Mutations in a minibinder designed against the putative glyoxalase superfamily protein PhnB

Target, PhnB from Pseudonocardiaceae: MIWPCLMYRDAEAARVFLTEVFGFTEKVTVRDGDRIAHAEVAWPEGGGIMYGTVGNHPDYPQQVPGTQWVCVYTKDPDAVHERAVAAKATVMTEPYDAEYGARNVAIADSEGNVWTFGTYQGA

Starting binder, 91 residues: GRRRRVVRFIRLADNSLLSELDPDGDSVTELDEDGNTFTFTVDDDDDDTVTITATVTDADDDSDTLTIDLNDPDPWRSVFYFNGIVIEFVN

A model of the two together, with the target as the first chain:
């Protein structure tokens, strides 16, 4: 199992976006004062990510916020699209059917990371 | 079958147990040899969220607080580190 780690400039806004727009479930939130130091969200259909506020790991190579591309399996990418439209999120690629039956949509999160939600589970 | 949930606060330097709290909202205060005051609180709510709060206040009344929210935690151990304290949640 692999857990991507994403860094946000405004991790509180990201928390709201990930849970309310995409539909992630909160699992762990660690705050140092008002600042999210570390958080974990689970995808209801399996997997999840870790995220936090930029600067939490000053001795690591610095991730530039908004530069990540994440693929998420879902049976229903259209449901994610509907929530994204309702929230006025940026839809990078409208829902479409790929040649071998996979259905995909790509949506930007609150800081511009691209998330592809699709029916293909991998080989 | 709900398991007994506990949070243990352990001094990192020698692994001594400082406190063990159930999630009932009670607080415990500990002093170290340098005059720092540690306050630990563990609570839960109706949504099976466990909240752990650890505050250290030094002799100059400067304080740092770590707040940990665990939502619907599975049966496992979770370990966090704060100012020389190991915080261990056991479900």
């Amino acid at each position: 199992m692999i857990w991507p780690c994403l860094m946000y400039r405004d991790a509180e806004a990201a928390r709201v976006f990930l849970t309310e727009v995409f539909g992630f479930t909160e699992k762990v939130t660690v705050r140092d004062g008002d600042r999210i130091a570390h958080a974990e969200v689970a995808w209801p259909e399996g997997g999840g990510i870790m995220y936090g506020t930029v600067g939490n790991h000053p001795d690591y190579p610095q991730q530039v916020p908004g530069t990540q591309w994440v693929c998420v399996y879902t049976k229903d990418p259209d449901a994610v699209h509907e929530r994204a439209v309702a929230a006025k999120a940026t839809v990078m690629t409208e829902p479409y059917d790929a040649e071998y039956g996979a259905r995909n949509v790509a949506i930007a999160d609150s800081e511009g990371n691209v998330w592809t939600f699709g029916t293909y589970q991998g080989a | 079958g709900r398991r007994r949930r506990v949070v243990r606060f352990i001094r990192l330097a020698d692994n001594s147990l400082l406190s063990e709290l159930d999630p009932d909202g009670d607080s415990v205060t500990e002093l170290d040899e340098d005059g720092n005051t540690f306050t630990f609180t563990v609570d839960d709510d109706d949504d099976d969220t466990v909240t752990i709060t650890a505050t250290v206040t030094d002799a100059d009344d400067d304080s740092d607080t770590l707040t940990i929210d665990l939502n619907d935690p599975d049966p496992w151990r979770s370990v966090f580190y704060f100012n020389g304290i190991v915080i261990e949640f056991v479900n």

The site centres on the target strand from Glu26 to Asp32. Binder Thr65, Thr67, Asp69 and Asn71 form backbone hydrogen bonds with target Gly33, Arg31, Thr29 and Lys27, respectively, and Asp69 also makes a salt bridge to Arg31. Binder Leu66, Ile68, Leu70 and Phe80 cover target Val28 and Val30.

All structures and effects are computed, not measured. Each mutant is built on and compared with the reference, the best design up to that point.

The T65L/L70A mutant is likely a far looser binder than the reference. No reliable complex is modelled. Alanine may be too short to replace binder Leu70 against target Val28, though the loss cannot be separated from the mutation at 65, which pairs with target Gly33.

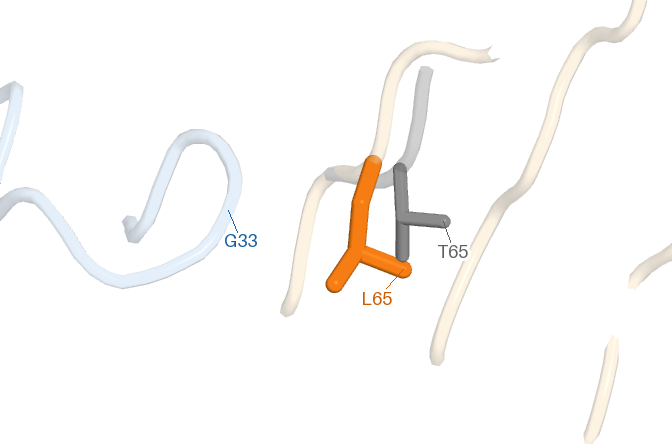
T65L near target Gly33, overlaid on the reference pose, with the old side chain gray, the new one orange and target residues blue. The close-ups each come from a single predicted structure, whose polar contacts are dashed; some don't hold up in repeat predictions, and the text doesn't count them.

In the D61G/D64S/L70V mutant, predicted recognition of the target is much better. Binder positions 61 and 64 make no lasting contact before or after. Val70 gives up leucine's contact with target Val28 and only grazes Lys27, while binder Asp72 and Asp74 gain hydrogen bonds to Lys27. The smaller, strand-favoring valine may let the following loop settle, although no mutation is isolated. This mutant becomes the reference.

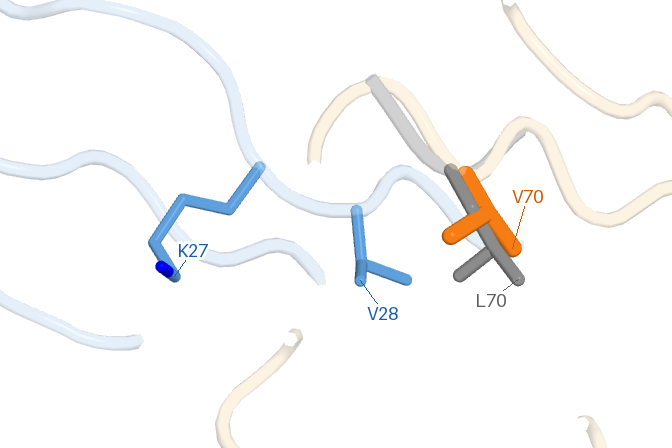
L70V with target Lys27 and Val28.

With R3S/D43T/N71L, the binder is expected to bind much less strongly. Its placement becomes uncertain. Of these binder residues, only Asn71 touches the target in the reference, at Glu26 and Lys27, but the other mutations could act through the fold.

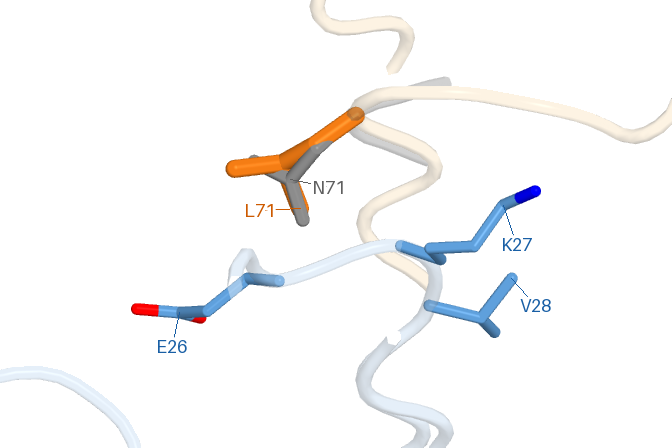
N71L with target Glu26, Lys27 and Val28.

In silico, T41E/D69E/F82W should sharply lower affinity. The model finds no dependable docking. Glutamate keeps the charge that binder Asp69 offers target Arg31, while Thr41 and Phe82 lie in binder strands without steady target contact, so the cause is unclear.

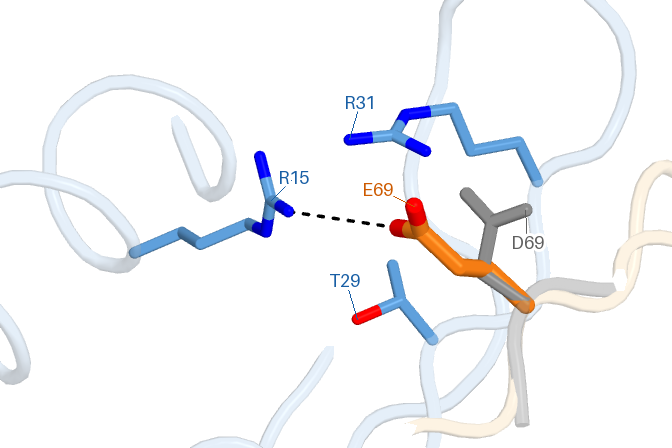
D69E with target Arg15, Thr29 and Arg31.

For D43T/D69E, the prediction is much worse binding. Binder Glu69 retains both the backbone bond to target Thr29 and the salt bridge to Arg31, and position 43 stays off the interface. The contacts do not explain the loss.

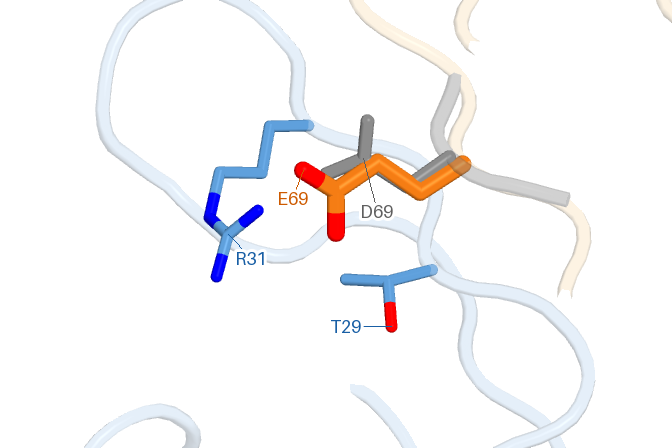
D69E with target Thr29 and Arg31.

The D69E/N71L mutant is likely on par with the reference, which is retained. Binder Glu69 preserves aspartate's interactions, and Leu71, like asparagine, rests on target Glu26 and Lys27 and bonds to the Lys27 backbone. Backbone pairing needs no polar side chain, which may explain the tolerance. Neither mutation is therefore sufficient in every setting to cause the earlier losses.

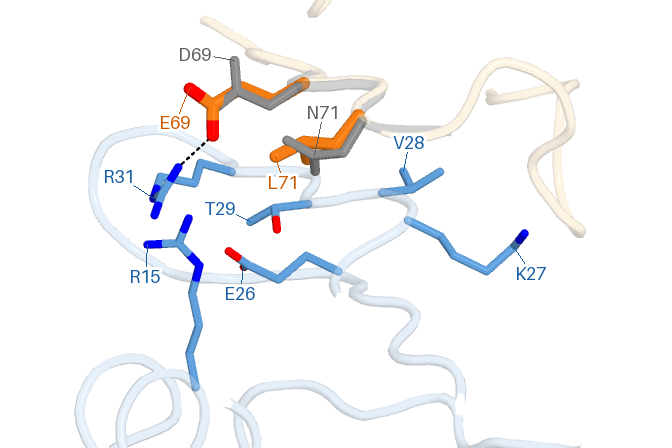
N71L and D69E with target Glu26 to Thr29, Arg31 and Arg15.

In the L66I/R77Q mutant, modelled recognition is far poorer. Binder Ile66 keeps target Val30 but loses Asp32. In the reference, binder Arg77 lies against target His38 and makes a backbone hydrogen bond to Glu40; the shorter, neutral glutamine does neither. Binder Asn71 gains a bond to the target Glu26 backbone, but Asp72 loses its hold on Lys27, including a salt bridge.

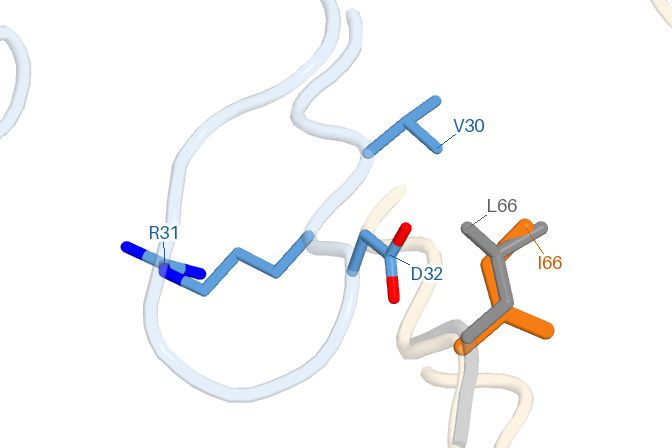
L66I with target Val30, Arg31 and Asp32.

Given T65N/N71L, the binder is predicted to bind much less strongly. No credible pose emerges. Since Leu71 is tolerated alongside Glu69, suspicion falls on binder Asn65, which favors strands less than threonine and may weaken pairing with target Gly33.

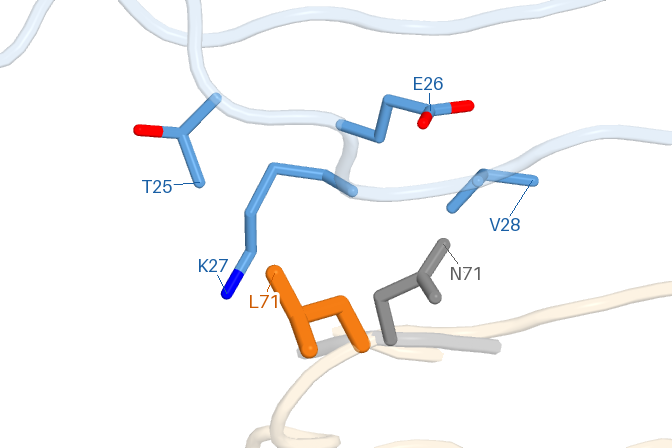
N71L with target Thr25 to Val28.

By computation, I68Y/W76L should greatly lower affinity. The complex cannot be modelled reliably. In the reference, binder Trp76 has the broadest footprint, reaching target Trp3, Lys27, Glu40, Val41, Ala42, Gly47, Gly48 and Met50. Leucine probably cannot cover this largely nonpolar patch, and tyrosine may be too bulky where binder Ile68 meets target Val30.

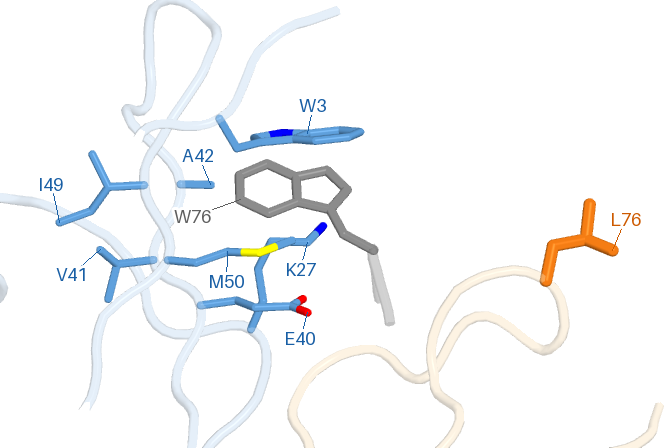
W76L overlaid on the reference pose, with target Trp3, Lys27, Glu40 to Ala42, Ile49 and Met50.

L66M/R77Y likely gives much worse binding. Binder Met66 keeps target Val30 but not Asp32, and Tyr77 loses arginine's contacts with target His38 and Glu40. As with glutamine, the loss may reflect the value of a long, positive side chain near an acidic residue, but position 66 changes in both mutants.

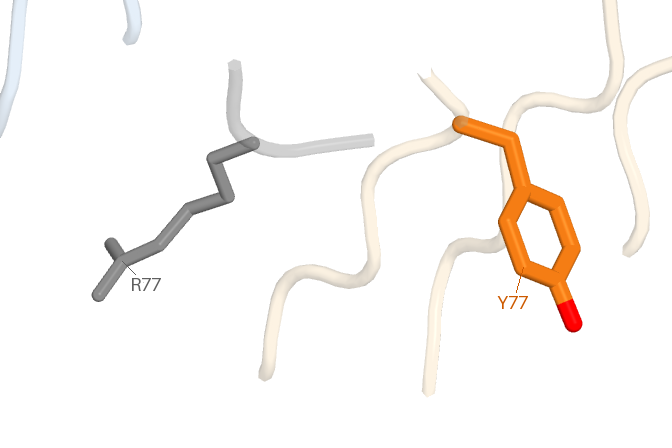
R77Y, with the old binder overlaid on the new pose and no target residue close enough to draw.

The T67Q/I68R/N71K mutant is likely far looser than the reference. Its binding mode is unresolved. Arginine puts a charge where binder Ile68 covers target Val30, a plausible penalty, while the other mutations alter positions paired with the backbone of target Arg31 and Lys27.

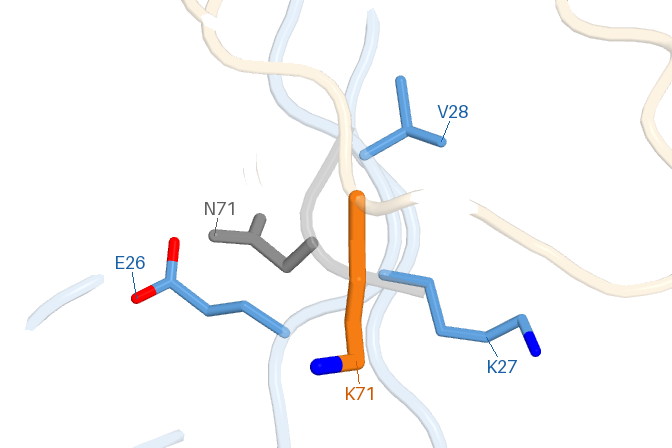
N71K overlaid on the reference pose, with target Glu26, Lys27 and Val28.

In the L66F/I68V/R77E mutant, computed recognition is much poorer. No trustworthy arrangement is found. Both binder Leu66 and Ile68 change size against target Val30, and Glu77 reverses the charge near target Glu40. Either poor fit or repulsion could contribute.

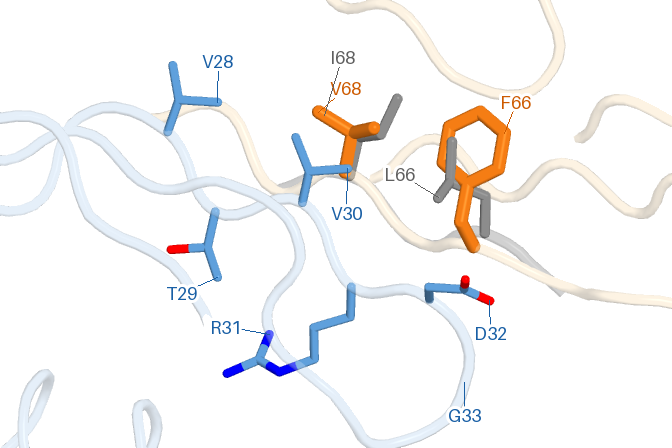
L66F and I68V with target Val28 to Gly33.

With I68L/F80L, the binder is expected to bind far less strongly. It has no well-defined position on the target. Binder Ile68 and Phe80 normally share target Val30, with Phe80 also covering Val28. Both replacements are hydrophobic, suggesting that shape and size matter here as well.

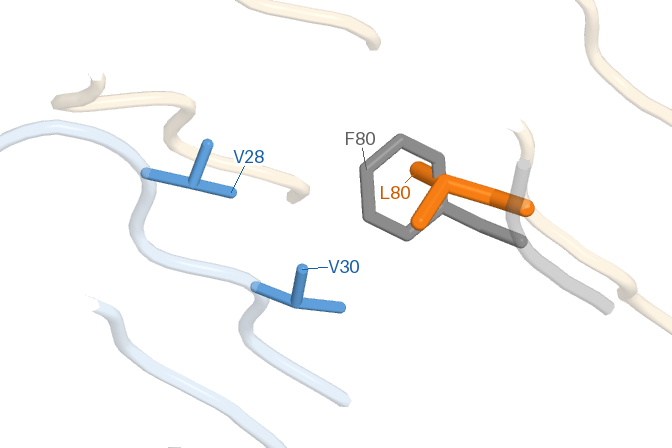
F80L overlaid on the reference pose, with target Val28 and Val30.

In silico, T65A/N71R/D74P should lower affinity substantially. Binder Ala65 keeps the backbone bond to target Gly33, and Arg71 adds a salt bridge to target Glu26. However, binder Pro74 and Asp72 lose the loop's bonds to target Lys27, and binder Pro75 leaves target Val28. A second consecutive proline may distort the loop, outweighing the new charge pair.

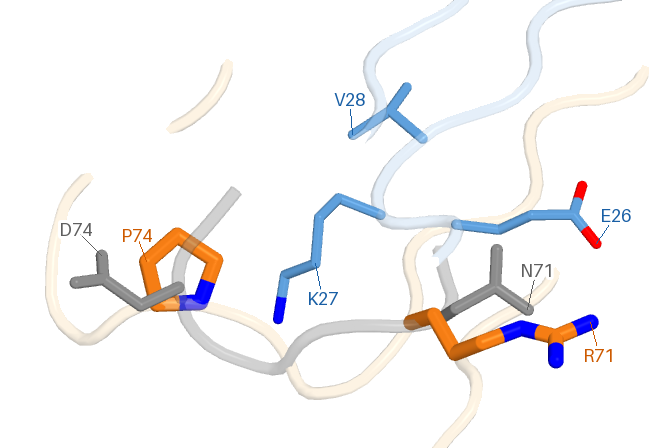
N71R and D74P with target Glu26, Lys27 and Val28.

For L66F/V70I, the prediction is much worse binding. Binder Phe66 still contacts target Val30 and Asp32, and Ile70 brushes Val28 as well as Lys27. Binder Asp72, however, loses its backbone bond and salt bridge to target Lys27. That backbone bond is also absent with Leu70, so extra bulk at 70 may displace the loop.

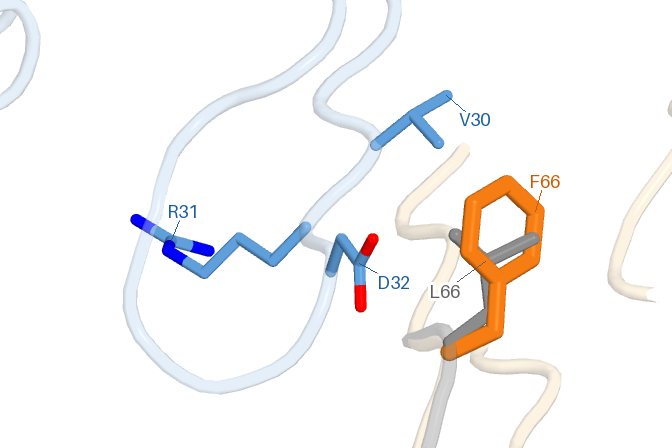
L66F with target Val30, Arg31 and Asp32.

The W76H/R77H mutant is likely looser than the reference. Neither binder histidine holds steady contact, leaving the tryptophan patch and target His38 uncovered. Binder Asp74 and Pro75 also release target Lys27 and Val28. The smaller, more polar rings seem unable to anchor the loop.

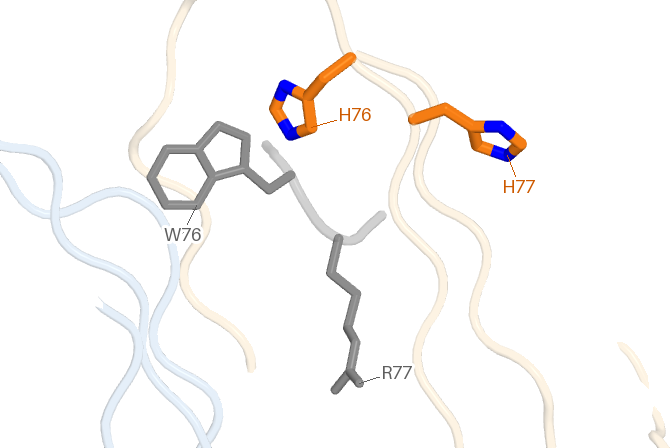
W76H and R77H, with the old binder overlaid on the new pose and no target residue close enough to draw.

In the N71R/D72Y mutant, predicted recognition is far poorer. The docking is unreliable. Tyrosine removes the charge with which binder Asp72 engages target Lys27, and Arg71 adds a positive charge beside that lysine. Both may contribute.

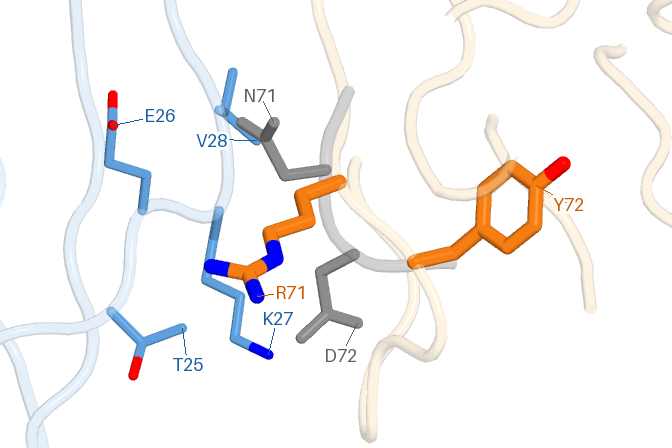
N71R and D72Y with target Thr25 to Val28.

Given V56R/N71L, the binder is expected to bind more strongly. Binder Leu71 keeps asparagine's contacts with target Glu26 and Lys27, including the backbone bond, and now also reaches Val28. Position 56 stays off the interface. The added nonpolar contact may help, but Leu71 brings no gain with its earlier partners, so Arg56 may matter indirectly. This mutant becomes the reference.

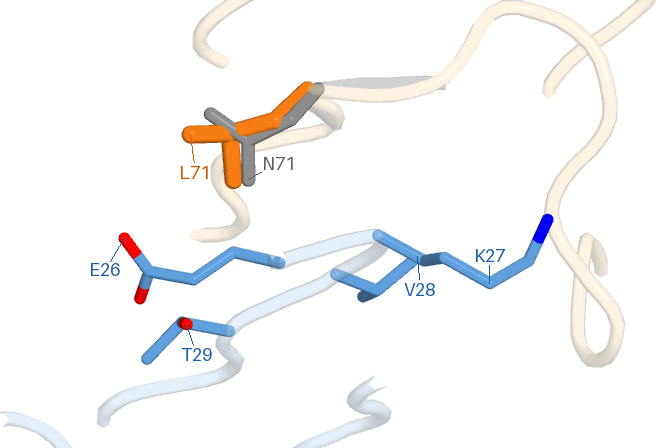
N71L with target Glu26 to Thr29.

By computation, P75A/W76F/R77N should lower affinity. Binder Ala75 exchanges proline's contact with target Val28 for a slight touch on Lys27. Binder Phe76 meets Val28 instead of the tryptophan patch, Asn77 loses target His38 and Glu40, and binder Asp74 no longer bonds to Lys27. An aromatic ring alone appears insufficient to hold this altered loop.

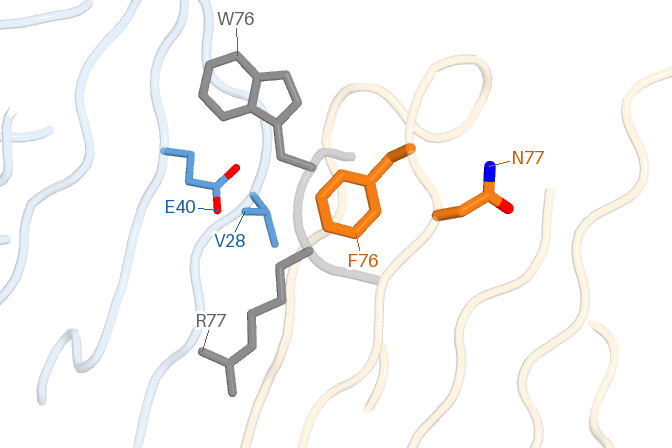
W76F and R77N, with the old binder overlaid on the new pose, near target Val28 and Glu40.

The best design carries V56R, D61G, D64S, L70V and N71L. It has a confidently modelled interface and is predicted to bind far better than the starting binder.

Final binder: GRRRRVVRFIRLADNSLLSELDPDGDSVTELDEDGNTFTFTVDDDDDDTVTITATRTDADGDSSTLTIDVLDPDPWRSVFYFNGIVIEFVN

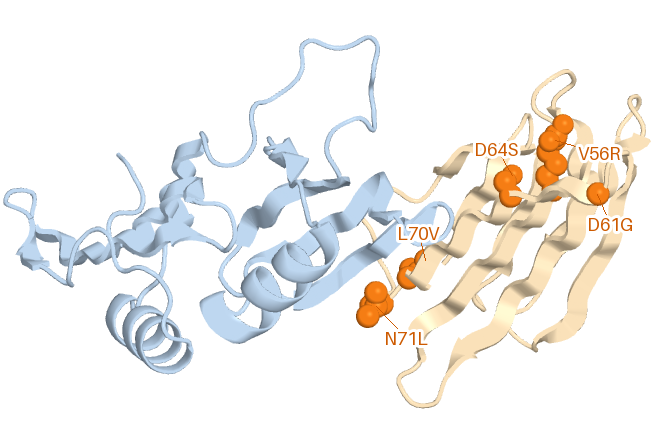
The final complex, with the target pale blue, the binder pale orange and side chains that differ from the start as orange spheres.

Because every mutant combines mutations, preferences at single positions remain inferences. The predictions favor a binder that pairs its backbone with the target through positions 65, 67, 69, 71 and 72, with strand-favoring threonines at 65 and 67. They favor acidic side chains at 69 and 72, opposite target Arg31 and Lys27, and close-fitting hydrophobic Leu66, Ile68 and Phe80 over target Val28 and Val30. Compact Val70 and nonpolar Leu71 suit the entry to the binder loop. Within it, the predictions favor Asp74 at target Lys27, Pro75 on Val28, a large tryptophan at 76 across the patch around target Val41 and Met50, and a long, positive arginine at 77 by target His38 and Glu40.

The changes to avoid, on these predictions, are reshaping or charging the side chains over target Val30, adding bulk at binder position 70, removing the charge at 72, placing proline at 74, and replacing Trp76 or Arg77. An extra salt bridge does not appear to compensate for a loop that has lost its hold on target Lys27.